Substitutions in an antibody Fv against ribosomal protein uL29

The target was large ribosomal subunit protein uL29 from Planctomycetota.

Target sequence: MKASEIREMNPDELDDELENLQRKFFDIRTQAVTEKLEDPTQLTKVKRDIARLKTILRERQLARQKAEKKDQNEHE

Starting Fv: VH: QVQLQQSGDDLVKPGASVKLSCKASGYTFTDYHMDWIKQRPGQGLEWIGRINPRRGTTYYNEIFKGKATLTVDISSSTAYIQLSSLSSEDSAVYFCARKLYFFTPMDYWGQGTSVTVSS VL: DIQMTQSPASLSASVGETVTITCRTSGDILDSLAWYQQKQGKSPQLLVYNADILADGVPSRFSGSGSVTQYTLKISSLQPEDFGNYYCQHYNFRSSTFGGGTKVEIK

Computed backbone of the complex, before any changes:
């Protein structure tokens, strides 16, 4: 999943995608405990996508906090 | 300035229902989820549920299904919790708290509303 | 569902001491964990989020650490105003869960 696709997601799409990826992570991890995975890079690929989404989520959170403080100062 | 102003404390009789409000200001109401949290006297925090004001979707802790109903009024930027069939175990402080996404912390909390159920 | 176990349930410490509070989870929450402080009669306030990030305005004597299923809140050089209750919370899934809480009493 590309960063450009993630940055176009609205808040609800971002939440939905994170939830889907985290379910994949736990499903694959459970399968790896009980069975041998044919592609051991599956967990790494999913984990990297989760990390990328969380990075963008944090960027949006920080941008909102900054905007809220700026508006507060202007309204004194 | 972000504020969550909750309705005043209530004294109610067993078997009744109560509807508590949480009025948001200082931000775009539909950009944030609203969560509700219960705290009985001397006890810990218990997550009740969440409502997404933009979608109208609700998510409940299993133990509060049938007890709590979450709604919003977007035009007044107000979230509500209705508690039904009140008993002494429902006597608690109820907080609203906002969060940007499912996967973020609760960054602002209301002051809490105390509900007392007495015979 | 992810279950959370917070310990200890209470502790007593003198001003100036360092205390730690632990939160364990039943599964990997990928560092999606917050710590809140609640003083008596008040609303909870965010101290730490994403396991180790200090919220704005929180004194540096507070710190969070941990990963995967075990997380800690450390209060260095405990002050009288640190008296109160502390809660962990995860937000890695649609539902949220709080730890059972830790009452910190100042001697």
């Amino acid at each position: 999943m590309k960063a450009s696709e993630i940055r176009e997601m609205n808040p609800d799409e971002l939440d939905d995608e994170l939830e889907n990826l985290q379910r994949k992570f736990f499903d694959i991890r459970t399968q790896a405990v009980t069975e041998k995975l044919e592609d051991p890079t599956q967990l790494t690929k999913v984990k990297r996508d989760i990390a990328r989404l969380k990075t963008i989520l944090r960027e949006r959170q920080l941008a909102r906090q900054k905007a809220e403080k700026k508006d507060q100062n202007e309204h004194e | 300035q972000v504020q969550l102003q909750q309705s005043g404390d209530d004294l109610v009789k067993p078997g009744a229902s109560v509807k508590l409000s949480c009025k948001a200001s200082g931000y775009t109401f539909t950009d944030y989820h609203m969560d509700w949290i219960k705290q009985r006297p001397g006890q810990g925090l218990e997550w009740i549920g969440r409502i997404n004001p933009r979608r109208g979707t609700t998510y409940y802790n299993e133990i509060f299904k049938g007890k709590a109903t979450l709604t919003v009024d977007i035009s007044s930027s107000t979230a509500y919790i209705q508690l039904s069939s009140l008993s002494s175990e429902d006597s608690a402080v109820y907080f609203c708290a906002r969060k940007l996404y499912f996967f973020t912390p609760m960054d602002y909390w209301g002051q809490g509303t105390s509900v007392t159920v007495s015979s | 569902d992810i279950q959370m176990t917070q310990s200890p349930a209470s502790l007593s410490a003198s001003v100036g001491e360092t205390v730690t509070i632990t939160c364990r989870t039943s599964g990997d929450i990928l560092d999606s964990l917050a710590w809140y402080q609640q003083k008596q009669g008040k609303s909870p306030q965010l101290l730490v989020y994403n396991a180790d990030i200090l919220a704005d305005g929180v004194p540096s004597r507070f710190s969070g650490s941990g990963s995967v299923t075990q997380y800690t809140l450390k209060i260095s050089s405990l002050q009288p105003e640190d008296f109160g209750n502390y809660y962990c919370q995860h937000y890695n899934f649609r539902s949220s869960t709080f730890g059972g809480g830790t009452k910190v009493e100042i001697k």

None of these antibodies was made or assayed; all structures and binding effects were computed.

The first variant carried H:His33→Tyr (H: and L: mark the antibody's heavy and light chains, target residues have no prefix, and each chain is numbered sequentially). The histidine had hydrogen-bonded to Asp15. With tyrosine, the binder was predicted to attach far less firmly. No reliable pose emerged, so poor fit of the larger ring was only a guess. The starting design remained the incumbent, the best so far.

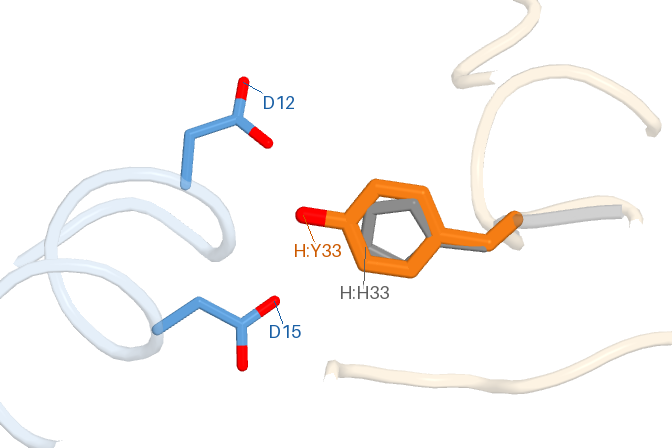
H:His33→Tyr near Asp12 and Asp15, with the variant laid onto the earlier pose, the old side chain gray, the new one orange and the target's residues blue. Each close-up shows one of several predicted models, with close polar atoms joined by dashes; the discussion ignores those that don't recur across predictions.

H:Arg98→Leu/L:Asn92→Ser replaced a salt bridge partner of Glu68 and a hydrogen-bond partner of Gln22. The modelled grip loosened, and the incumbent stayed. The pose was uncertain; leucine cannot pair with a carboxylate, but neither substitution could be blamed individually.

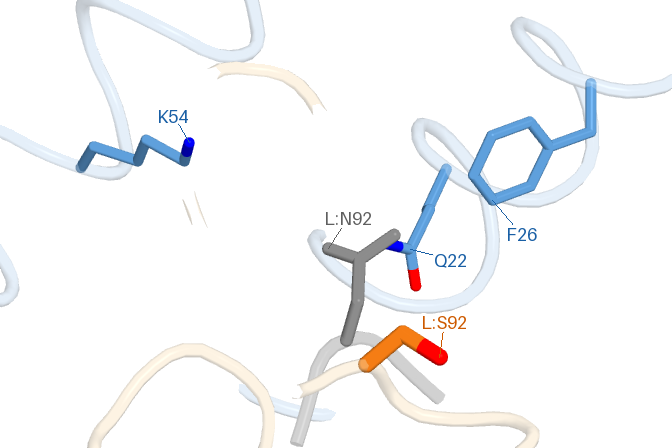
L:Asn92→Ser with Gln22, Phe26 and Lys54.

H:Phe102→Leu changed a residue that lay against Asp15 and hydrogen-bonded to it through the backbone. Predicted engagement improved, making this variant the incumbent. Leucine kept the same contacts, so they did not explain the gain; perhaps the smaller side chain fitted more easily.

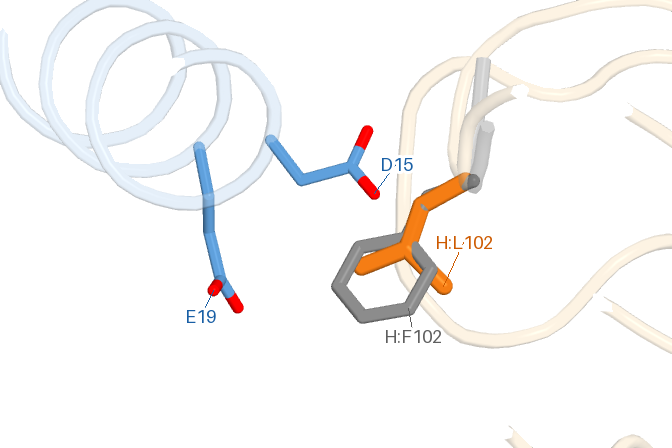
H:Phe102→Leu with Asp15 and Glu19.

H:Arg54→Phe removed an arginine paired with Asp12. The predicted outcome was a loss of affinity, and the variant was set aside. Phenylalanine only grazed Asp12, suggesting that a neutral ring was poor compensation for the salt bridge.

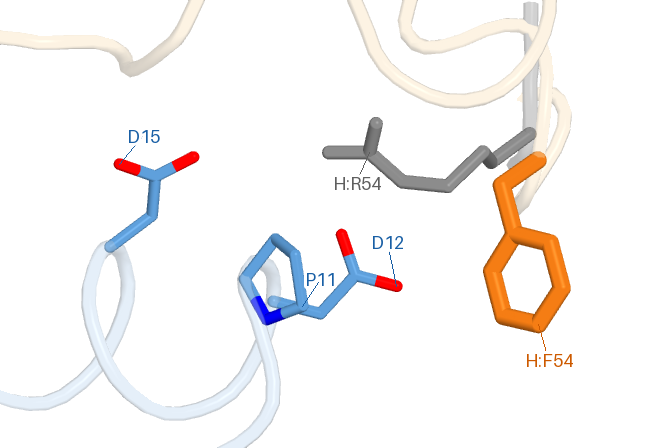
H:Arg54→Phe with Pro11, Asp12 and Asp15.

Next came H:Tyr27→Met/H:Asp31→Ser/H:Arg54→His/L:Asp28→Thr. The tyrosine had brushed Glu68, while the others formed salt bridges with Arg64, Asp12 and Arg29, respectively. This binder was expected to attach much more weakly and was dropped. It could not be placed with confidence, though giving up several charge pairs at once was a plausible cause.

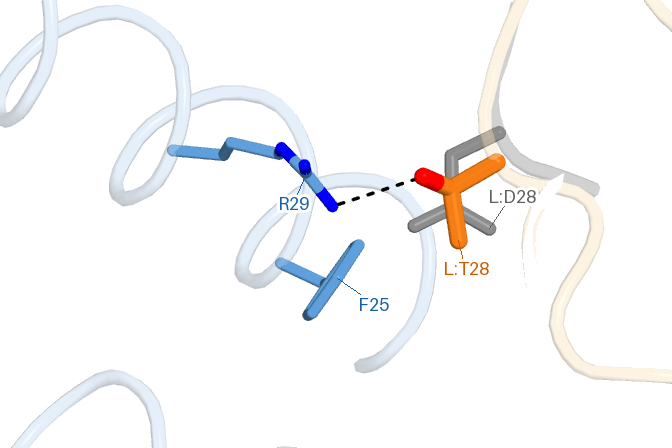
L:Asp28→Thr with Phe25 and Arg29.

The binder was then altered by H:Tyr101→Asp/L:Asp56→Trp. The tyrosine had rested on Pro11, Leu14, Asp15 and Leu57 and hydrogen-bonded to Arg60; the aspartate had paired with Lys69. The computed hold slackened, leaving the incumbent in place. H:Asp101 touched Leu18 and Leu57, L:Trp56 found no lasting partner, and bonds to Asp12 and Asp15 disappeared elsewhere. A carboxylate among leucines was probably unfavorable, although the lost salt bridge may also have mattered.

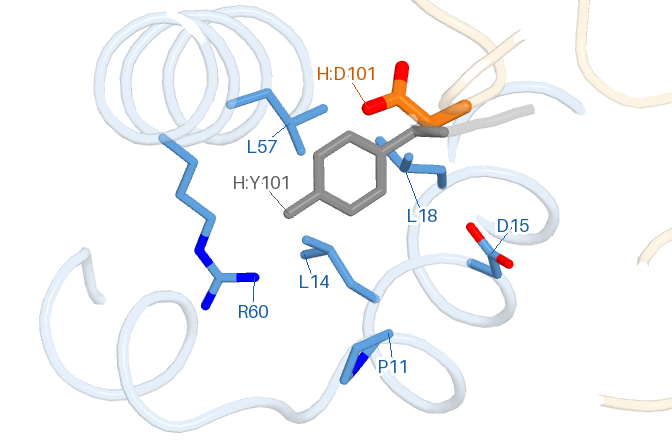
H:Tyr101→Asp with Pro11, Leu14, Asp15, Leu18, Leu57 and Arg60.

In H:His33→Lys/H:Arg54→Phe/H:Phe103→Thr/L:Asn92→Leu, the outgoing histidine had bonded to Asp15, the arginine to Asp12 and the asparagine to Gln22, while the phenylalanine had covered Leu18, Glu19 and Gln22. The result was better predicted engagement, and all four substitutions entered the incumbent.

H:Lys33 formed salt bridges with Asp12 and Asp15, L:Leu92 settled on Phe26, H:Thr103 retained contact with Leu18, and neighboring H:Thr104 gained a hydrogen bond to Gln61. H:Phe54 again scarcely reached Asp12. Since it had been unfavorable alone, it may have been a passenger, with the lysine taking over its predecessor's charge pairing. No single substitution could be credited.

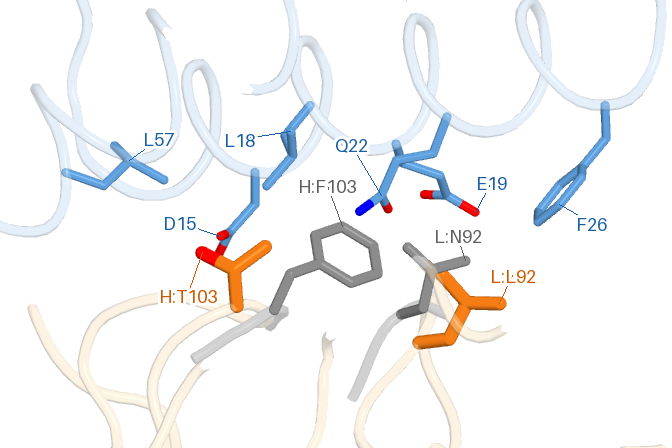
H:Phe103→Thr/L:Asn92→Leu with Asp15, Leu18, Glu19, Gln22, Phe26 and Leu57.

H:Met106→Leu/H:Asp107→Glu changed a methionine with no stable target contact and an aspartate lying near the like-charged Glu68. A gain of affinity was predicted, and both were carried forward. H:Glu107 hydrogen-bonded to Gln65, H:Tyr32 gained a bond to Arg64, and H:Thr103 moved from Leu18 to Lys54. The longer acid may have escaped repulsion while reaching a partner, though H:Leu106, still away from the target, could have helped by shaping the loop.

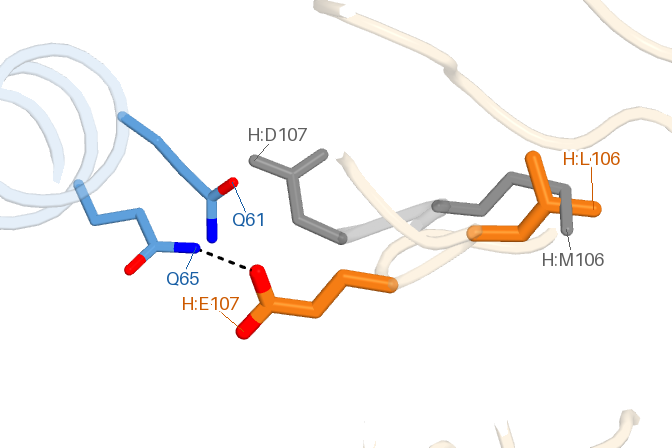
H:Asp107→Glu/H:Met106→Leu with Gln61 and Gln65.

H:Arg55→Asn replaced a side chain that leaned on Asp12 and formed salt bridges with it and Asp16. Carrying asparagine, the binder was predicted to attach less firmly, so arginine stayed. The new residue hardly met Asp12, apparently lacking the reach and charge this acidic patch favored.

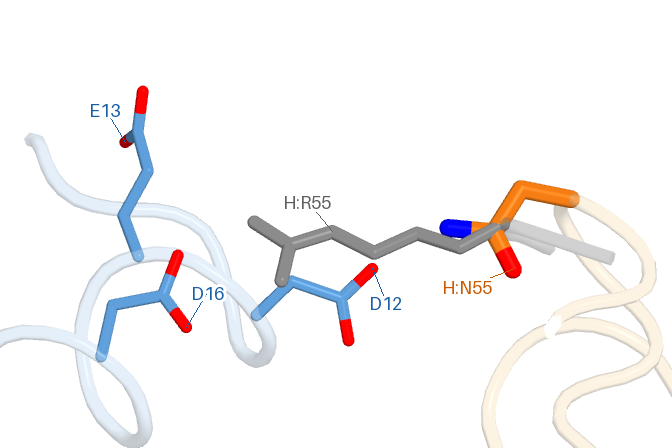
H:Arg55→Asn with Asp12, Glu13 and Asp16.

Another variant combined H:Phe54→His/H:Arg55→His/H:Arg98→Tyr/H:Tyr108→His. The phenylalanine had skimmed Asn10 and Asp12, H:Arg55 had paired with Asp12 and Asp16, and H:Arg98 with Glu68, which the tyrosine just reached. The modelled grip loosened greatly, and the incumbent stood. H:His55 hydrogen-bonded to Asp12 and H:His54 grazed it, but the other new residues made no steady contact, and H:Lys33 lost Asp12. Removing positive charge opposite both acidic regions probably contributed.

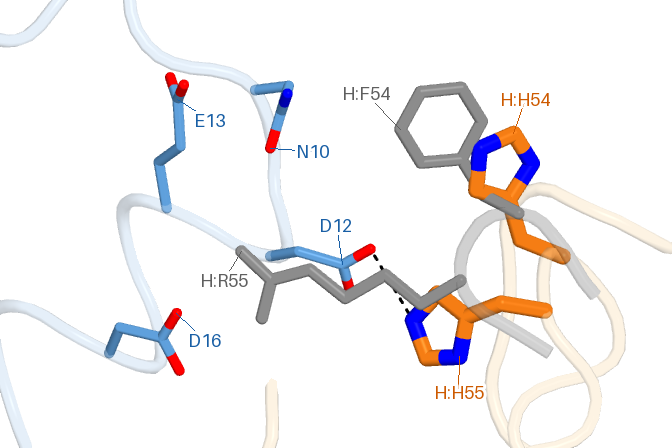
H:Arg55→His/H:Phe54→His with Asn10, Asp12, Glu13 and Asp16.

H:Asn52→Pro/L:Leu30→Val changed an asparagine bonded to Asp12 and a leucine nestled against Gln22, Phe25 and Phe26, its backbone bonded to Lys54. Predicted engagement suffered a large loss, and neither was kept. Valine preserved only the backbone bond, proline had no steady partner, and H:Arg55 let go of Asp12. Proline may have distorted its loop, while valine seemed too short to reach the aromatic rings.

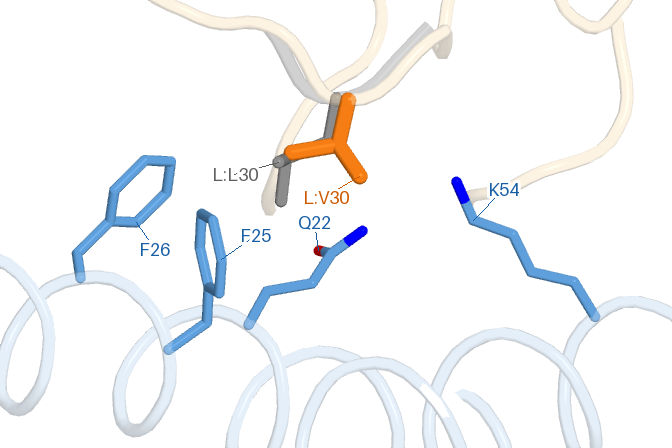
L:Leu30→Val with Gln22, Phe25, Phe26 and Lys54.

L:Arg94→Gly deleted a side chain salt-bridged to Asp16 and Glu19. The prediction was lower affinity, so the arginine was retained. Glycine made no persistent contact, and some heavy-chain contacts also lapsed. The missing charge was the likeliest reason, possibly compounded by a more flexible loop.

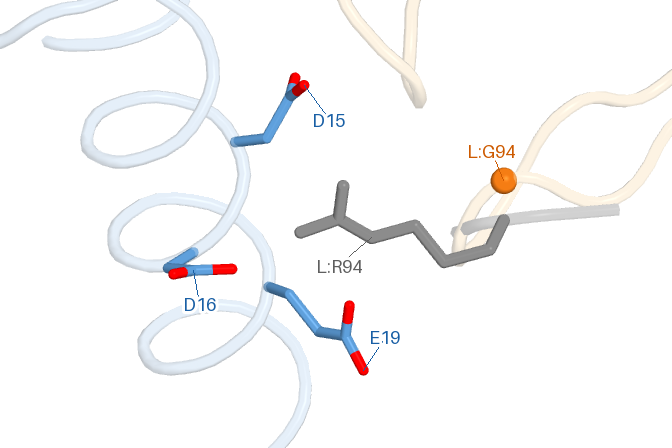
L:Arg94→Gly with Asp15, Asp16 and Glu19.

L:Leu92→His revisited the residue resting on Phe26. With histidine, the binder was expected to attach far less firmly, and leucine stayed. Histidine lay against Gln22 instead and hydrogen-bonded to it, while L:Asp28 lost its packing against Phe26 and Arg29. The new polar bond apparently could not replace nonpolar contact with the ring.

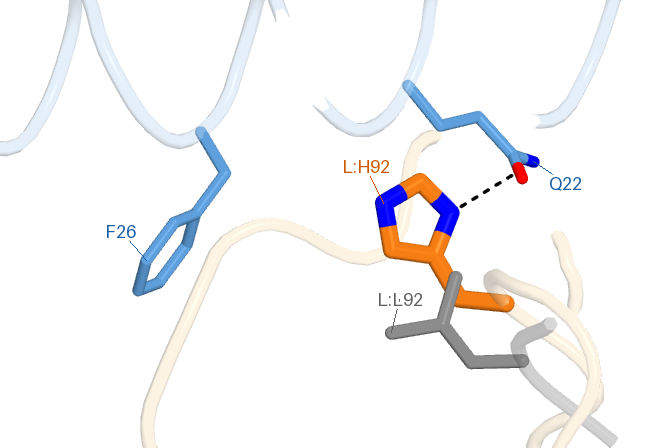
L:Leu92→His with Gln22 and Phe26.

H:Tyr101→Ile altered the residue now spanning Pro11, Leu14, Leu57, Arg60 and Gln61. The computed grip weakened sharply, and the variant was discarded. Isoleucine touched Pro11, Leu14, Asp15, Leu18 and Leu57 but missed Arg60 and Gln61; the bonds from H:Asp31 to Arg64 and H:Thr104 to Gln61 also vanished. Together with the earlier aspartate, this suggested that the site favored tyrosine's length and ring, beyond hydrophobicity alone.

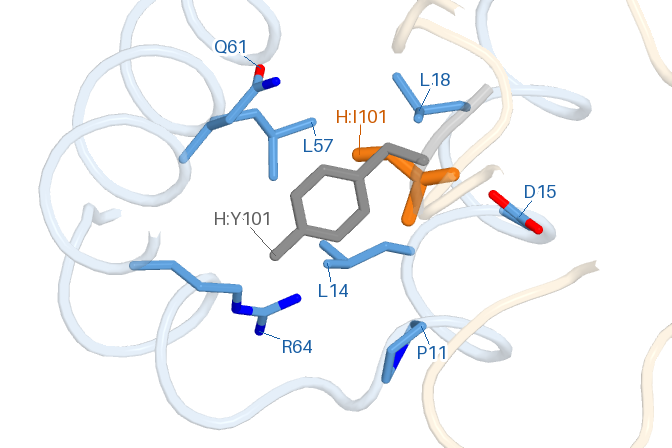
H:Tyr101→Ile with Pro11, Leu14, Asp15, Leu18, Leu57, Gln61 and Arg64.

H:Glu107→Asp/L:Phe93→Ala shortened the glutamate bonded to Gln65 and removed a ring lying across Glu19, Gln22, Arg23 and Phe26. The effect on predicted engagement was a loss, leaving the incumbent unchanged. Aspartate had no stable partner, and alanine offered only a backbone hydrogen bond to Gln22. Lost reach or lost packing could each have been responsible.

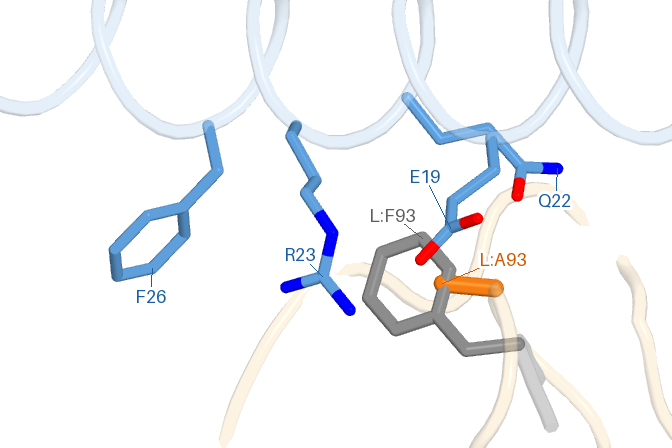
L:Phe93→Ala with Glu19, Gln22, Arg23 and Phe26.

H:Leu102→Phe/L:Arg94→Pro restored the original ring at the position touching Asp15 and removed the arginine paired with Asp16 and Glu19. A large drop in affinity was predicted, and the pair was rejected. The binder sat differently, with H:Phe102 on Leu57, L:Pro94 on Phe26 and L:Asp28 paired with Lys47. Earlier variants had favored leucine and arginine individually, so both changes probably contributed.

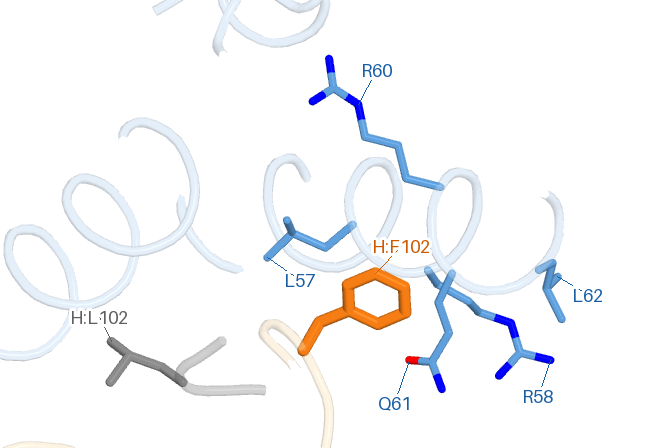
H:Leu102→Phe with Leu57, Arg58, Arg60, Gln61 and Leu62, the old binder laid onto the new pose.

L:Leu30→Tyr/L:Ile53→Leu exchanged the leucine against Gln22, Phe25 and Phe26 and an isoleucine against Arg58. This binder was predicted to attach much less firmly and did not displace the incumbent. L:Leu53 still met Arg58, whereas L:Tyr30 kept Phe25 and the backbone bond to Lys54 but lost Gln22 and Phe26. Hydrogen bonds to Gln61 disappeared too. The bulkier tyrosine was the likelier cause, though it was not tried alone.

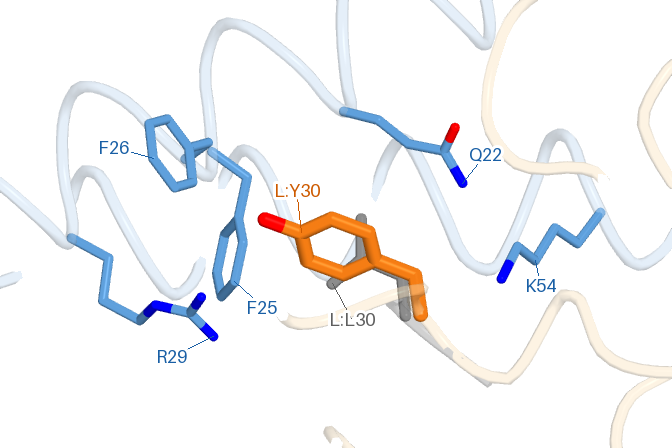
L:Leu30→Tyr with Gln22, Phe25, Phe26, Arg29 and Lys54.

The best design overall therefore carried H:His33→Lys/H:Arg54→Phe/H:Phe102→Leu/H:Phe103→Thr/H:Met106→Leu/H:Asp107→Glu/L:Asn92→Leu. It had a confidently modelled interface and was predicted to bind far better than the starting Fv.

Final Fv: VH: QVQLQQSGDDLVKPGASVKLSCKASGYTFTDYKMDWIKQRPGQGLEWIGRINPFRGTTYYNEIFKGKATLTVDISSSTAYIQLSSLSSEDSAVYFCARKLYLTTPLEYWGQGTSVTVSS VL: DIQMTQSPASLSASVGETVTITCRTSGDILDSLAWYQQKQGKSPQLLVYNADILADGVPSRFSGSGSVTQYTLKISSLQPEDFGNYYCQHYLFRSSTFGGGTKVEIK

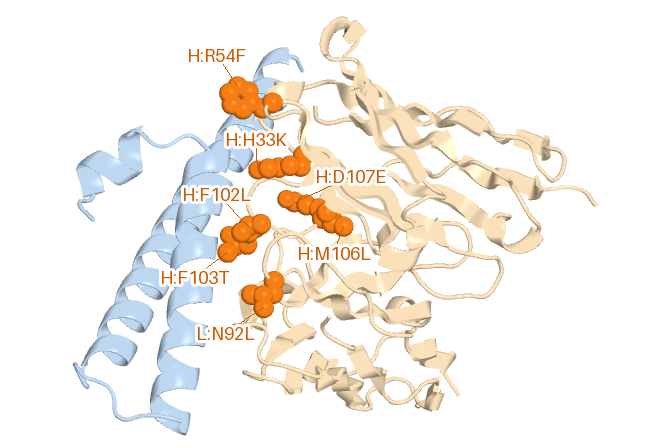
The whole final complex, with the target pale blue, the binder pale orange and side chains that differ from the start as orange spheres.

Taken together, the predictions favored long, positively charged side chains facing the acidic stretch of Asp12, Asp15, Asp16 and Glu19. Single substitutions supported H:Arg55 and L:Arg94, while H:Lys33 arrived in a favorable combination. Between the polar contacts, they favored closely fitted packing: tyrosine at H:101 spanning Pro11, Leu14, Leu57, Arg60 and Gln61, leucine at H:102 beside Asp15, and leucine at L:92 on Phe26.

Evidence from combined substitutions also pointed to L:Leu30 and L:Phe93 around Phe26, H:Arg98 opposite Glu68, and H:Glu107 reaching Gln65, and more weakly to aspartates at H:31, L:28 and L:56 facing Arg64, Arg29 and Lys69. The predictions disfavored stripping away charge pairs without replacement, tyrosine at H:33, smaller residues at H:101, and trading nonpolar contact with Phe26 for a hydrogen bond. Variants with proline at H:52 or L:94 also fared poorly, although neither proline was examined alone.